Substitutions in a minibinder against an SRPBCC family protein

The target is an SRPBCC family protein from Candidatus Woesearchaeota.

Target sequence: MAILAASFRVKNKGTFDLKGLYEYLHLWVVEEGYASLSDPEFPEVFHSQHEFGKGLKEHIIWWRLERVPEKNNYYKYEIDLDWRTVAIKDVEIVYQGKKLKLANGELEISVYARIVPDYKGTWSKHWLLKHFNTLYWKVIMKSNFEKHKLELYREAYRLQETIKEYWKLMPGTEEPEHDVGFWPQEGIGE

Starting binder: DDPNVEPLRIDVFRRDVDVRRIMRRIRRLMRRLEGSRRPSKRVIVEIPVYDPDTGELLVRNRAVFYRKRAAPYRDEILAIIREELRRSQ

This is the structural model for those sequences.
Amino acid sequence: MAILAASFRVKNKGTFDLKGLYEYLHLWVVEEGYASLSDPEFPEVFHSQHEFGKGLKEHIIWWRLERVPEKNNYYKYEIDLDWRTVAIKDVEIVYQGKKLKLANGELEISVYARIVPDYKGTWSKHWLLKHFNTLYWKVIMKSNFEKHKLELYREAYRLQETIKEYWKLMPGTEEPEHDVGFWPQEGIGE
Amino acid sequence: DDPNVEPLRIDVFRRDVDVRRIMRRIRRLMRRLEGSRRPSKRVIVEIPVYDPDTGELLVRNRAVFYRKRAAPYRDEILAIIREELRRSQ
């Protein structure tokens, strides 16, 4: 049984560094303990690309993260990231004398963070304890449950801020002058 | 075949194939079968669509799945593709 601790969706339309964001969030996953370098594969369970003529692309990517918090054998944290892109086209621009390889289109990242009590199934498999599992985490240990749920909530919104801050690192974030020309402004619906 | 990579490629020589619907059905199948958060075998599905008159590549489709060994995902994917190809006629 998984209980939702946080969910959100981040959208971007326009020109942005899609590959850079993907690589940045990949590092976040490793650094936050949802994957390790010793794992044979990153927890990306689905990755599809649909490319039309003229180089327009659409992506669907699913990340399914999990970790066990420190000093705990009862709760597991799960974070799902669902990436969706629409009408992505590779764009090359010149900014401050540098060539930048970006993407133009739409990106949406949906994030769902869930806490899982009794993740090993120890209580649910026990001949006696299986009848008291819900009572344990909902009533007897309610403050401990709420502490862990809040920790996951905070981590999920740190991920949200990480995504938003990465977009602020686009060319011109520090100095929004464009010596080489006019940049396209925002995508559809902003 | 028994490598960690299982390719499935179906070349389509028709203009009016709804490849987005095929990929959506495959995605829904994979979501229904999703029971592991750890990668295992890679299944690569490619459905390139060509112009039947010129042979030009019109649409390139590629999806990668990570699955547990126990599920017969290949047969189910093939059934989806065959069904949607019949519907496009």

Nothing here is measured in an assay: every structure and every effect on binding is a model's prediction.

1. Q: If V19N+R60N is made in the starting design, would you expect a stronger or weaker binder? A: Far weaker, by prediction. Binder Val19, in the first helix, rests against target His50, while binder Arg60, in the third strand, pairs its backbone with that of target Glu51. The variant cannot be placed reliably on the target, so its contacts are unknown. Asparagine is more polar than valine and is a poor former of helices and strands, so either substitution could be responsible. The starting design remains the running best.

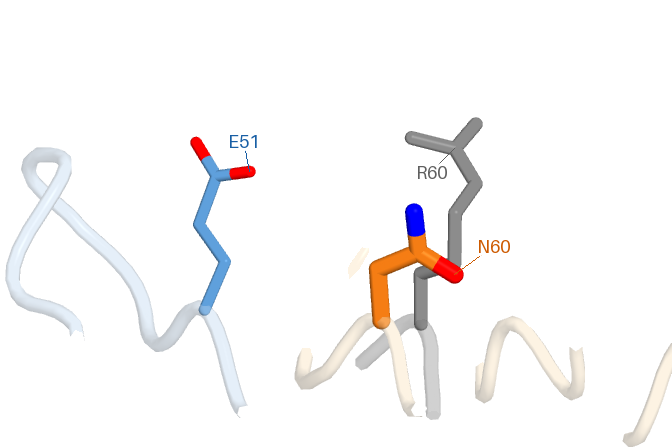
The binder's R60N substitution beside target Glu51, with the old side chain gray, the new one orange and the target blue. Only one of the repeated predictions is pictured each time, with dashes for its possible hydrogen bonds; a bond that most other predictions lack is treated as absent in the text.

2. Q: Does the R60P variant weaken or strengthen the binder's association with the target? A: It is predicted to weaken it. Again the model settles on no dependable placement. Proline has no backbone NH and fits poorly into a regular strand, so it probably disturbs the pairing between binder position 60 and target Glu51. Arg60 stays.

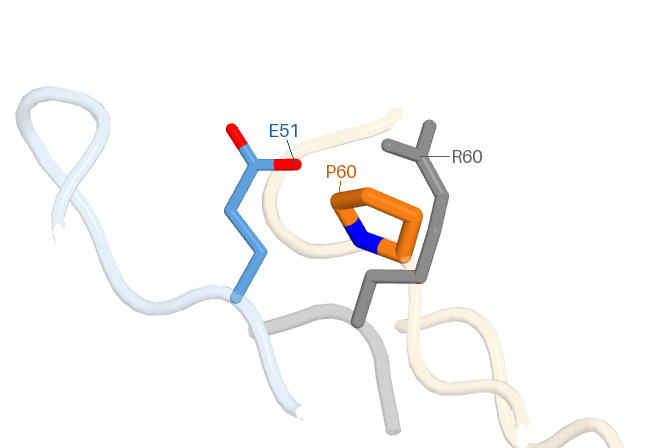
R60P on the binder, shown with target Glu51.

3. Q: What's the verdict on P48L? A: Favourable: predicted binding improves. Position 48 lies in the binder's second strand, where neither proline nor leucine keeps in contact with the target. Elsewhere, hydrogen bonds appear from binder Asn61 to target Ser48 and from binder Tyr66 to target Glu44, and binder Arg31 no longer sits near the like charge of target Arg64. Binder Arg27 and Glu34 lose their packing against target Ile60 and Arg64, respectively. Removing a proline may make the binder's sheet more regular, helping it present the third strand. This variant becomes the running best.

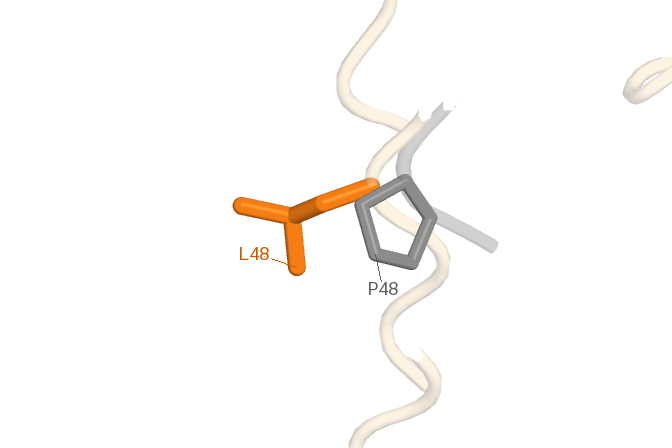
P48L on the binder, with no target residue near enough to draw.

4. Q: How would you describe the impact of F65D on binding? A: Negative, the model predicts. Binder Phe65, in the third strand, lies against target Phe46, whereas aspartate only grazes target Val45. Binder Met30 gains contact with target Phe46 and Trp62, and binder Arg27 with target Ile60, while binder Arg20 comes away from target His50. A short, charged side chain is probably a poor replacement for an aromatic ring on this hydrophobic surface. Phe65 is kept.

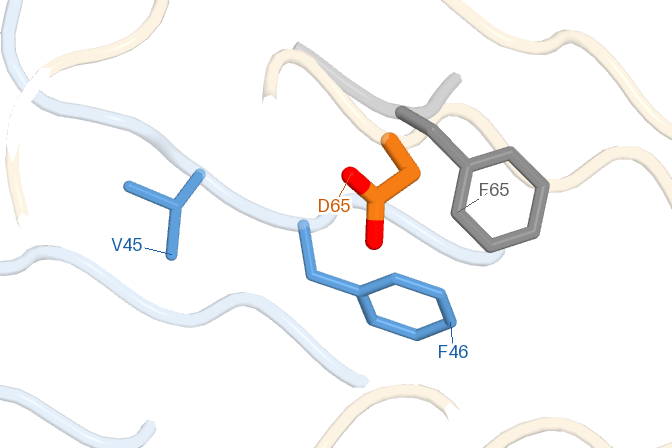
F65D on the binder, with target Val45 and Phe46.

5. Q: Should N61H+V64E be avoided? A: Not necessarily; the pair is predicted to be neutral. Both positions are in the binder's third strand. Like asparagine, His61 packs against and hydrogen-bonds to target His50, although it lacks the bond to target Ser48. Binder Glu64 retains valine's backbone bond to target His47. The strand pairing survives, which may be why so little changes. Neither substitution is carried forward from this step.

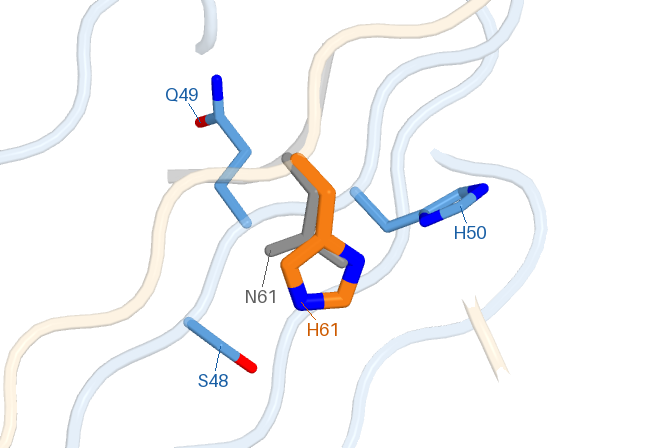
N61H on the binder, with target Ser48, Gln49 and His50.

6. Q: Is the interaction with the target likely to be reinforced by P39R+N61V? A: No, it is predicted to be undermined. In a binder loop, Pro39 only brushes target Glu41 and Glu44, and arginine makes similarly faint contact with these and with target Pro40 and Phe42. Binder Val61 still touches target His50, but its side chain cannot hydrogen-bond to that residue or to target Ser48. Binder Val19 and Arg20 also leave His50, while binder Val59 and Arg62 reach target Phe52 and Gln185, respectively. Since histidine at 61 keeps the His50 bond and is tolerated, losing that bond is a plausible cause, though P39R may contribute. The running best is unchanged.

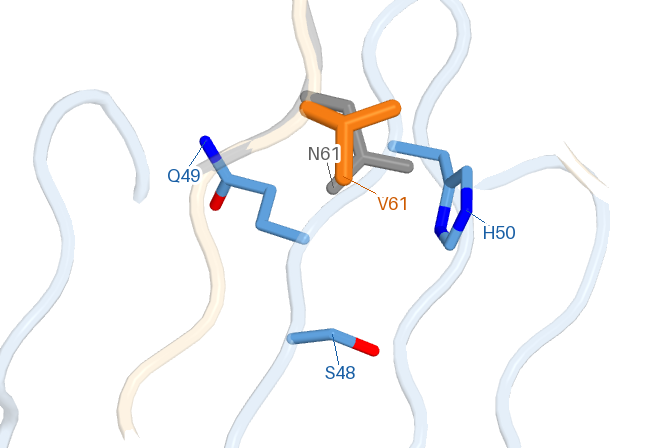
N61V on the binder, beside target Ser48, Gln49 and His50.

7. Q: If E56D+R62M is made, would you call the result a stronger or weaker binder? A: Weaker, according to the model. Binder loop position 56 has no lasting target contact with either acid, and Met62 in the third strand keeps arginine's backbone bond to target Gln49. Binder Pro39 gains contact with target Val45. The bond from binder Asn61 to target Ser48 disappears, but Ser48 also loses that partner in step 5 at no evident cost. The contacts do not explain this result, and the pair is dropped.

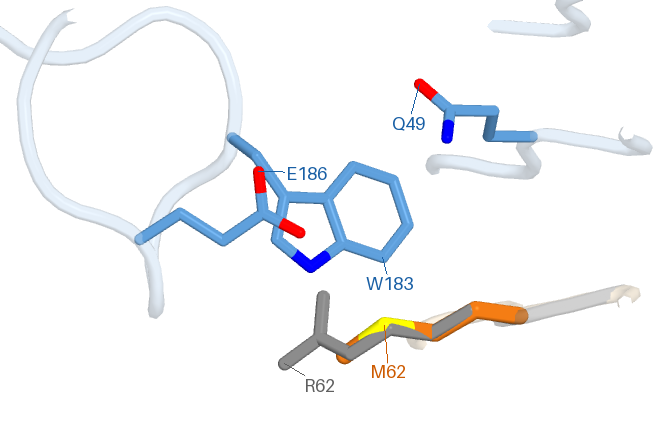
R62M on the binder, with target Gln49, Trp183 and Glu186.

8. Q: Does the R20Y variant weaken or strengthen the association? A: It is expected to do neither. Arg20, in the binder's first helix, leans on target His50 and forms a salt bridge with target Glu58. Tyrosine packs against both and hydrogen-bonds to Glu58. Its ring and hydroxyl seem to make up for the lost charge pair without adding more. The running best keeps Arg20.

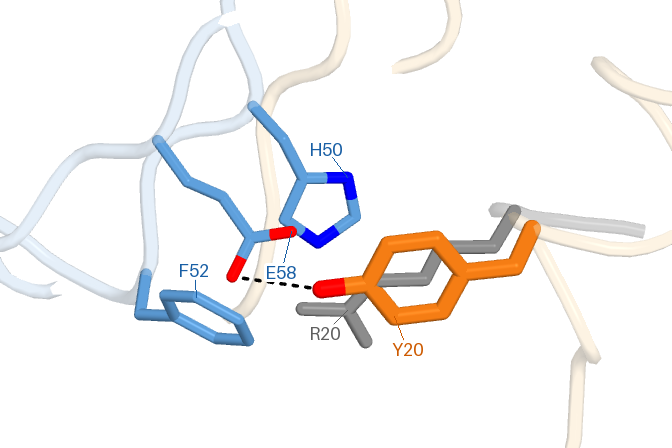
R20Y on the binder, with target His50, Phe52 and Glu58.

9. Q: What's the verdict on R37Y+A63K? A: Unfavourable, with far weaker predicted binding. From a binder loop, Arg37 forms salt bridges with target Glu78 and Asp80, hydrogen-bonds to the backbone of target Leu65, and lies against target Arg64, Glu66 and Glu78. Binder Ala63, in the third strand, sits against target Phe46 and Ser48. The variant has no trustworthy bound structure. Tyrosine cannot form those salt bridges, and lysine may crowd the space that alanine fills, but this step cannot separate the two effects. Both are discarded.

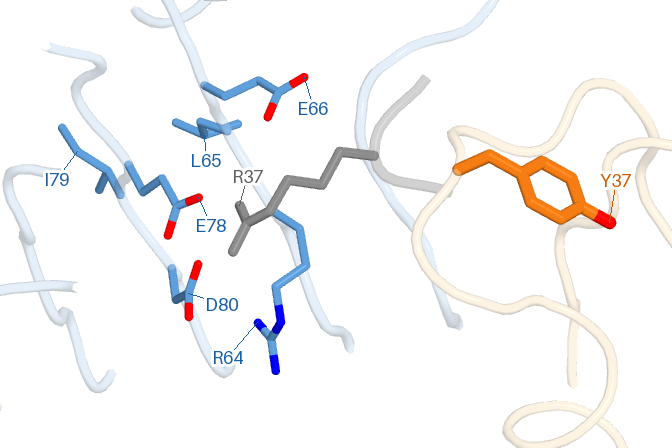
The binder's R37Y substitution, with the variant laid onto the earlier design's pose near target Arg64, Leu65, Glu66, Glu78 and Asp80.

10. Q: How would you describe the impact of R31L+R62H on binding? A: Negligible, as modelled. In the binder's first helix, Leu31 meets target Trp62 as arginine does, which suggests that this contact needs no charge. Binder His62 preserves the backbone bond to target Gln49, so arginine appears dispensable there too. The bond between binder Asn61 and target Ser48 is lost, with no net penalty. The running best stands.

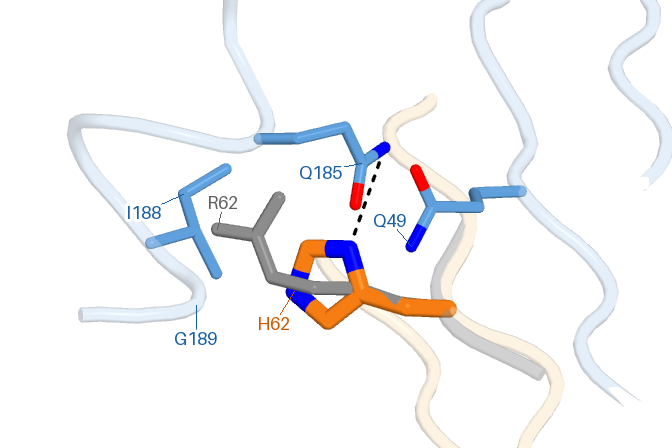
R62H on the binder, with target Gln49, Gln185, Ile188 and Gly189.

11. Q: Should E56Y+R60K be avoided? A: Not necessarily; computed binding is about the same. Binder loop position 56 still finds no regular partner on the target. Binder Lys60 holds the backbone bond to target Glu51 and also touches target Ile188, while binder Pro39 and Arg62 gain contact with target Val45 and Gln185, respectively. Set beside step 2, this suggests that position 60 needs a backbone able to pair more than it needs arginine. Neither substitution is adopted.

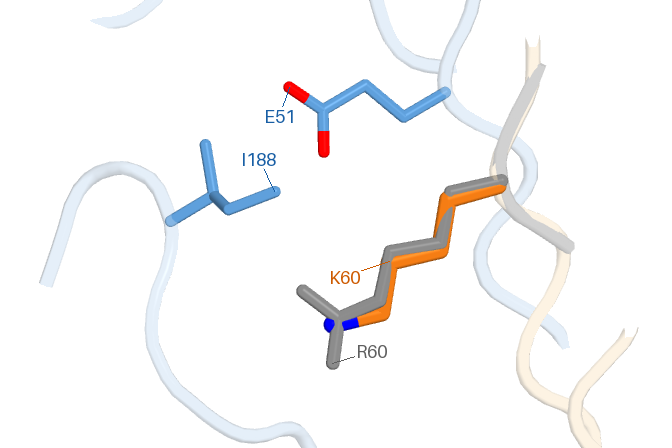
R60K on the binder, with target Glu51 and Ile188.

12. Q: Is the interaction with the target likely to be reinforced by G35R+E83R? A: Yes, the model predicts so. Positions 35 and 83, in the binder's first and third helices, make no consistent target contact before or after this step. The only addition puts binder Arg31 near the like charge of target Arg64, so the contacts do not account for the gain. Replacing glycine might steady the helix, or extra positive charge might suit the site's many acidic residues. Both substitutions join P48L in the running best.

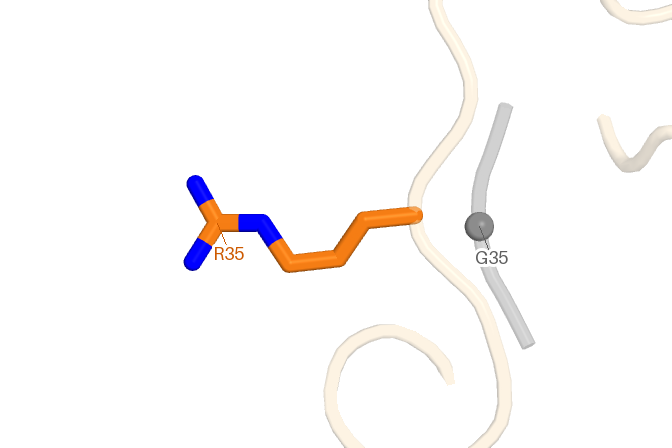
G35R on the binder, with no target residue within drawing distance.

13. Q: If R37F is made, would you expect a stronger or weaker binder? A: Weaker, in the prediction. The binder's loop arginine gives up its salt bridges to target Glu78 and Asp80 and its neighbouring contacts, and phenylalanine settles on target Val45 instead. Binder Arg38 loses hydrogen bonds to the backbones of target Tyr34 and Glu66, and binder Tyr66 loses its bond to target Glu44. A salt bridge from binder Glu34 to target Arg64 returns, as does packing between binder Arg27 and target Ile60, apparently without compensating. Together with step 9, this suggests that in this pose the acidic patch prefers a positive side chain to an aromatic one. Arg37 stays.

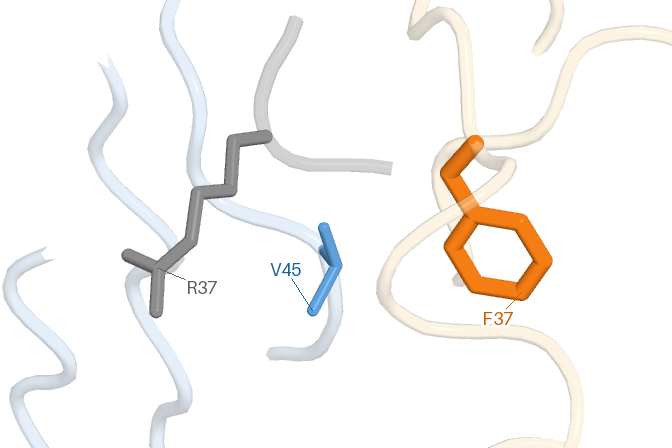
The binder's R37F substitution beside target Val45, with the old binder laid onto the new pose.

14. Q: Does the V64E+E76D variant weaken or strengthen the association? A: It strengthens the predicted association. Binder Glu64 keeps the third strand's backbone bond to target His47. In the binder's third helix, Asp76 now lies against target Trp62, whereas Glu76 has no stable contact. The binder also shifts on the target. Its Tyr66 meets target Glu41, and its Arg69 forms a salt bridge with target Asp39 and a hydrogen bond to the Glu41 backbone. Binder Val19 and Arg20 leave target His50, and Arg20 loses its salt bridge to target Glu58. V64E belongs to a neutral pair in step 5, but with another partner and background, so neither substitution can take sole credit. Both enter the running best.

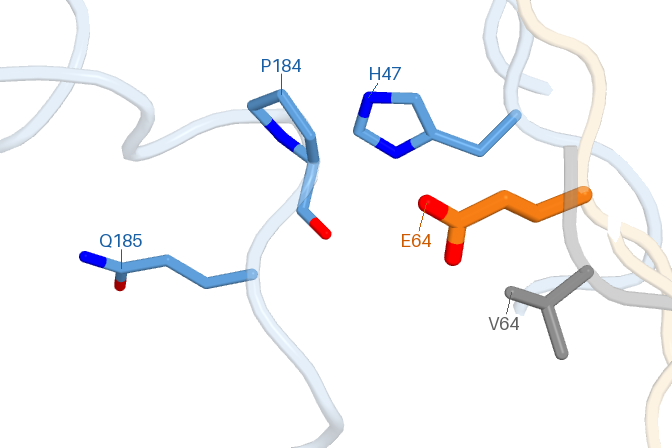
The binder's V64E substitution with target His47, Pro184 and Gln185, the old binder laid onto the new pose.

15. Q: What's the verdict on I80V? A: Neutral: predicted binding is essentially unchanged. Ile80, in the binder's third helix, covers target Phe46, Ile60 and Trp62. Valine, one carbon smaller, no longer reaches Ile60 but still meets the aromatic rings, which appears to be enough. The running best keeps Ile80.

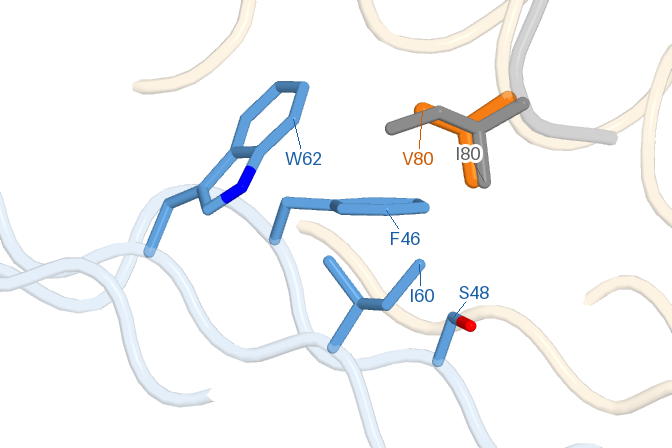
I80V on the binder, with target Phe46, Ser48, Ile60 and Trp62.

The best design overall comes from step 14. It carries G35R+P48L+V64E+E76D+E83R, has a confidently modelled interface, and is predicted to bind far better than the starting design.

Final binder: DDPNVEPLRIDVFRRDVDVRRIMRRIRRLMRRLERSRRPSKRVIVEILVYDPDTGELLVRNRAEFYRKRAAPYRDDILAIIRRELRRSQ

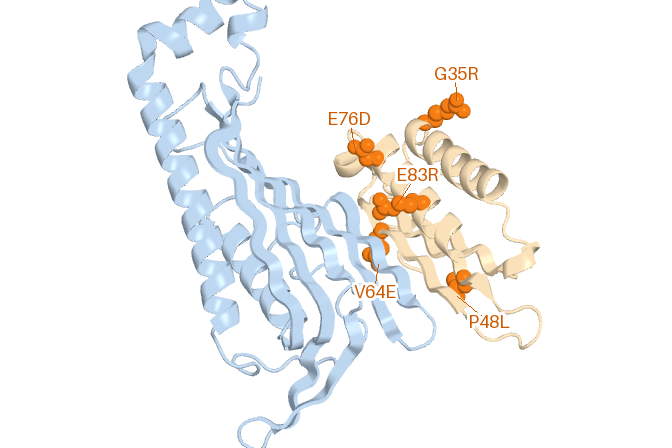
The whole final complex, with the target pale blue, the binder pale orange and the side chains that differ from the start as orange spheres.

The predictions favour a binder that pairs a strand with the target's own. Binder Leu58, Arg60, Arg62 and Glu64 make backbone hydrogen bonds to target Gly53, Glu51, Gln49 and His47, respectively. There is some freedom in these side chains: lysine at 60, histidine at 62 and either valine or glutamate at 64 are tolerated. The positions between them appear more selective. Binder position 61 favours asparagine or histidine, which can hydrogen-bond to target His50, while a small alanine at 63 and an aromatic phenylalanine at 65 fit against target Phe46.

Around that strand, the final model favours hydrophobic cover with polar contacts alongside. Binder Ile77 meets target Phe46, and binder position 80, as isoleucine or valine, meets target Phe46 and Trp62. Binder Asp76 also touches Trp62, binder Tyr66 engages target Pro40 and Glu41, and binder Tyr73 engages target Val45 and Arg64. Arginines suit the target's acids: binder Arg69 pairs with target Asp39 and Glu41, and binder Arg87 with target Glu58. Binder Arg37 plays a similar part in the earlier pose, though it is not among the final contacts. Away from the interface, leucine is preferred to proline at binder position 48.

On the binder, the predictions argue most directly against proline at 60, aspartate at 65 and, in the earlier pose, phenylalanine at 37. They also disfavour P39R+N61V and E56D+R62M, and strongly disfavour V19N+R60N and R37Y+A63K, without showing which member of each pair is responsible.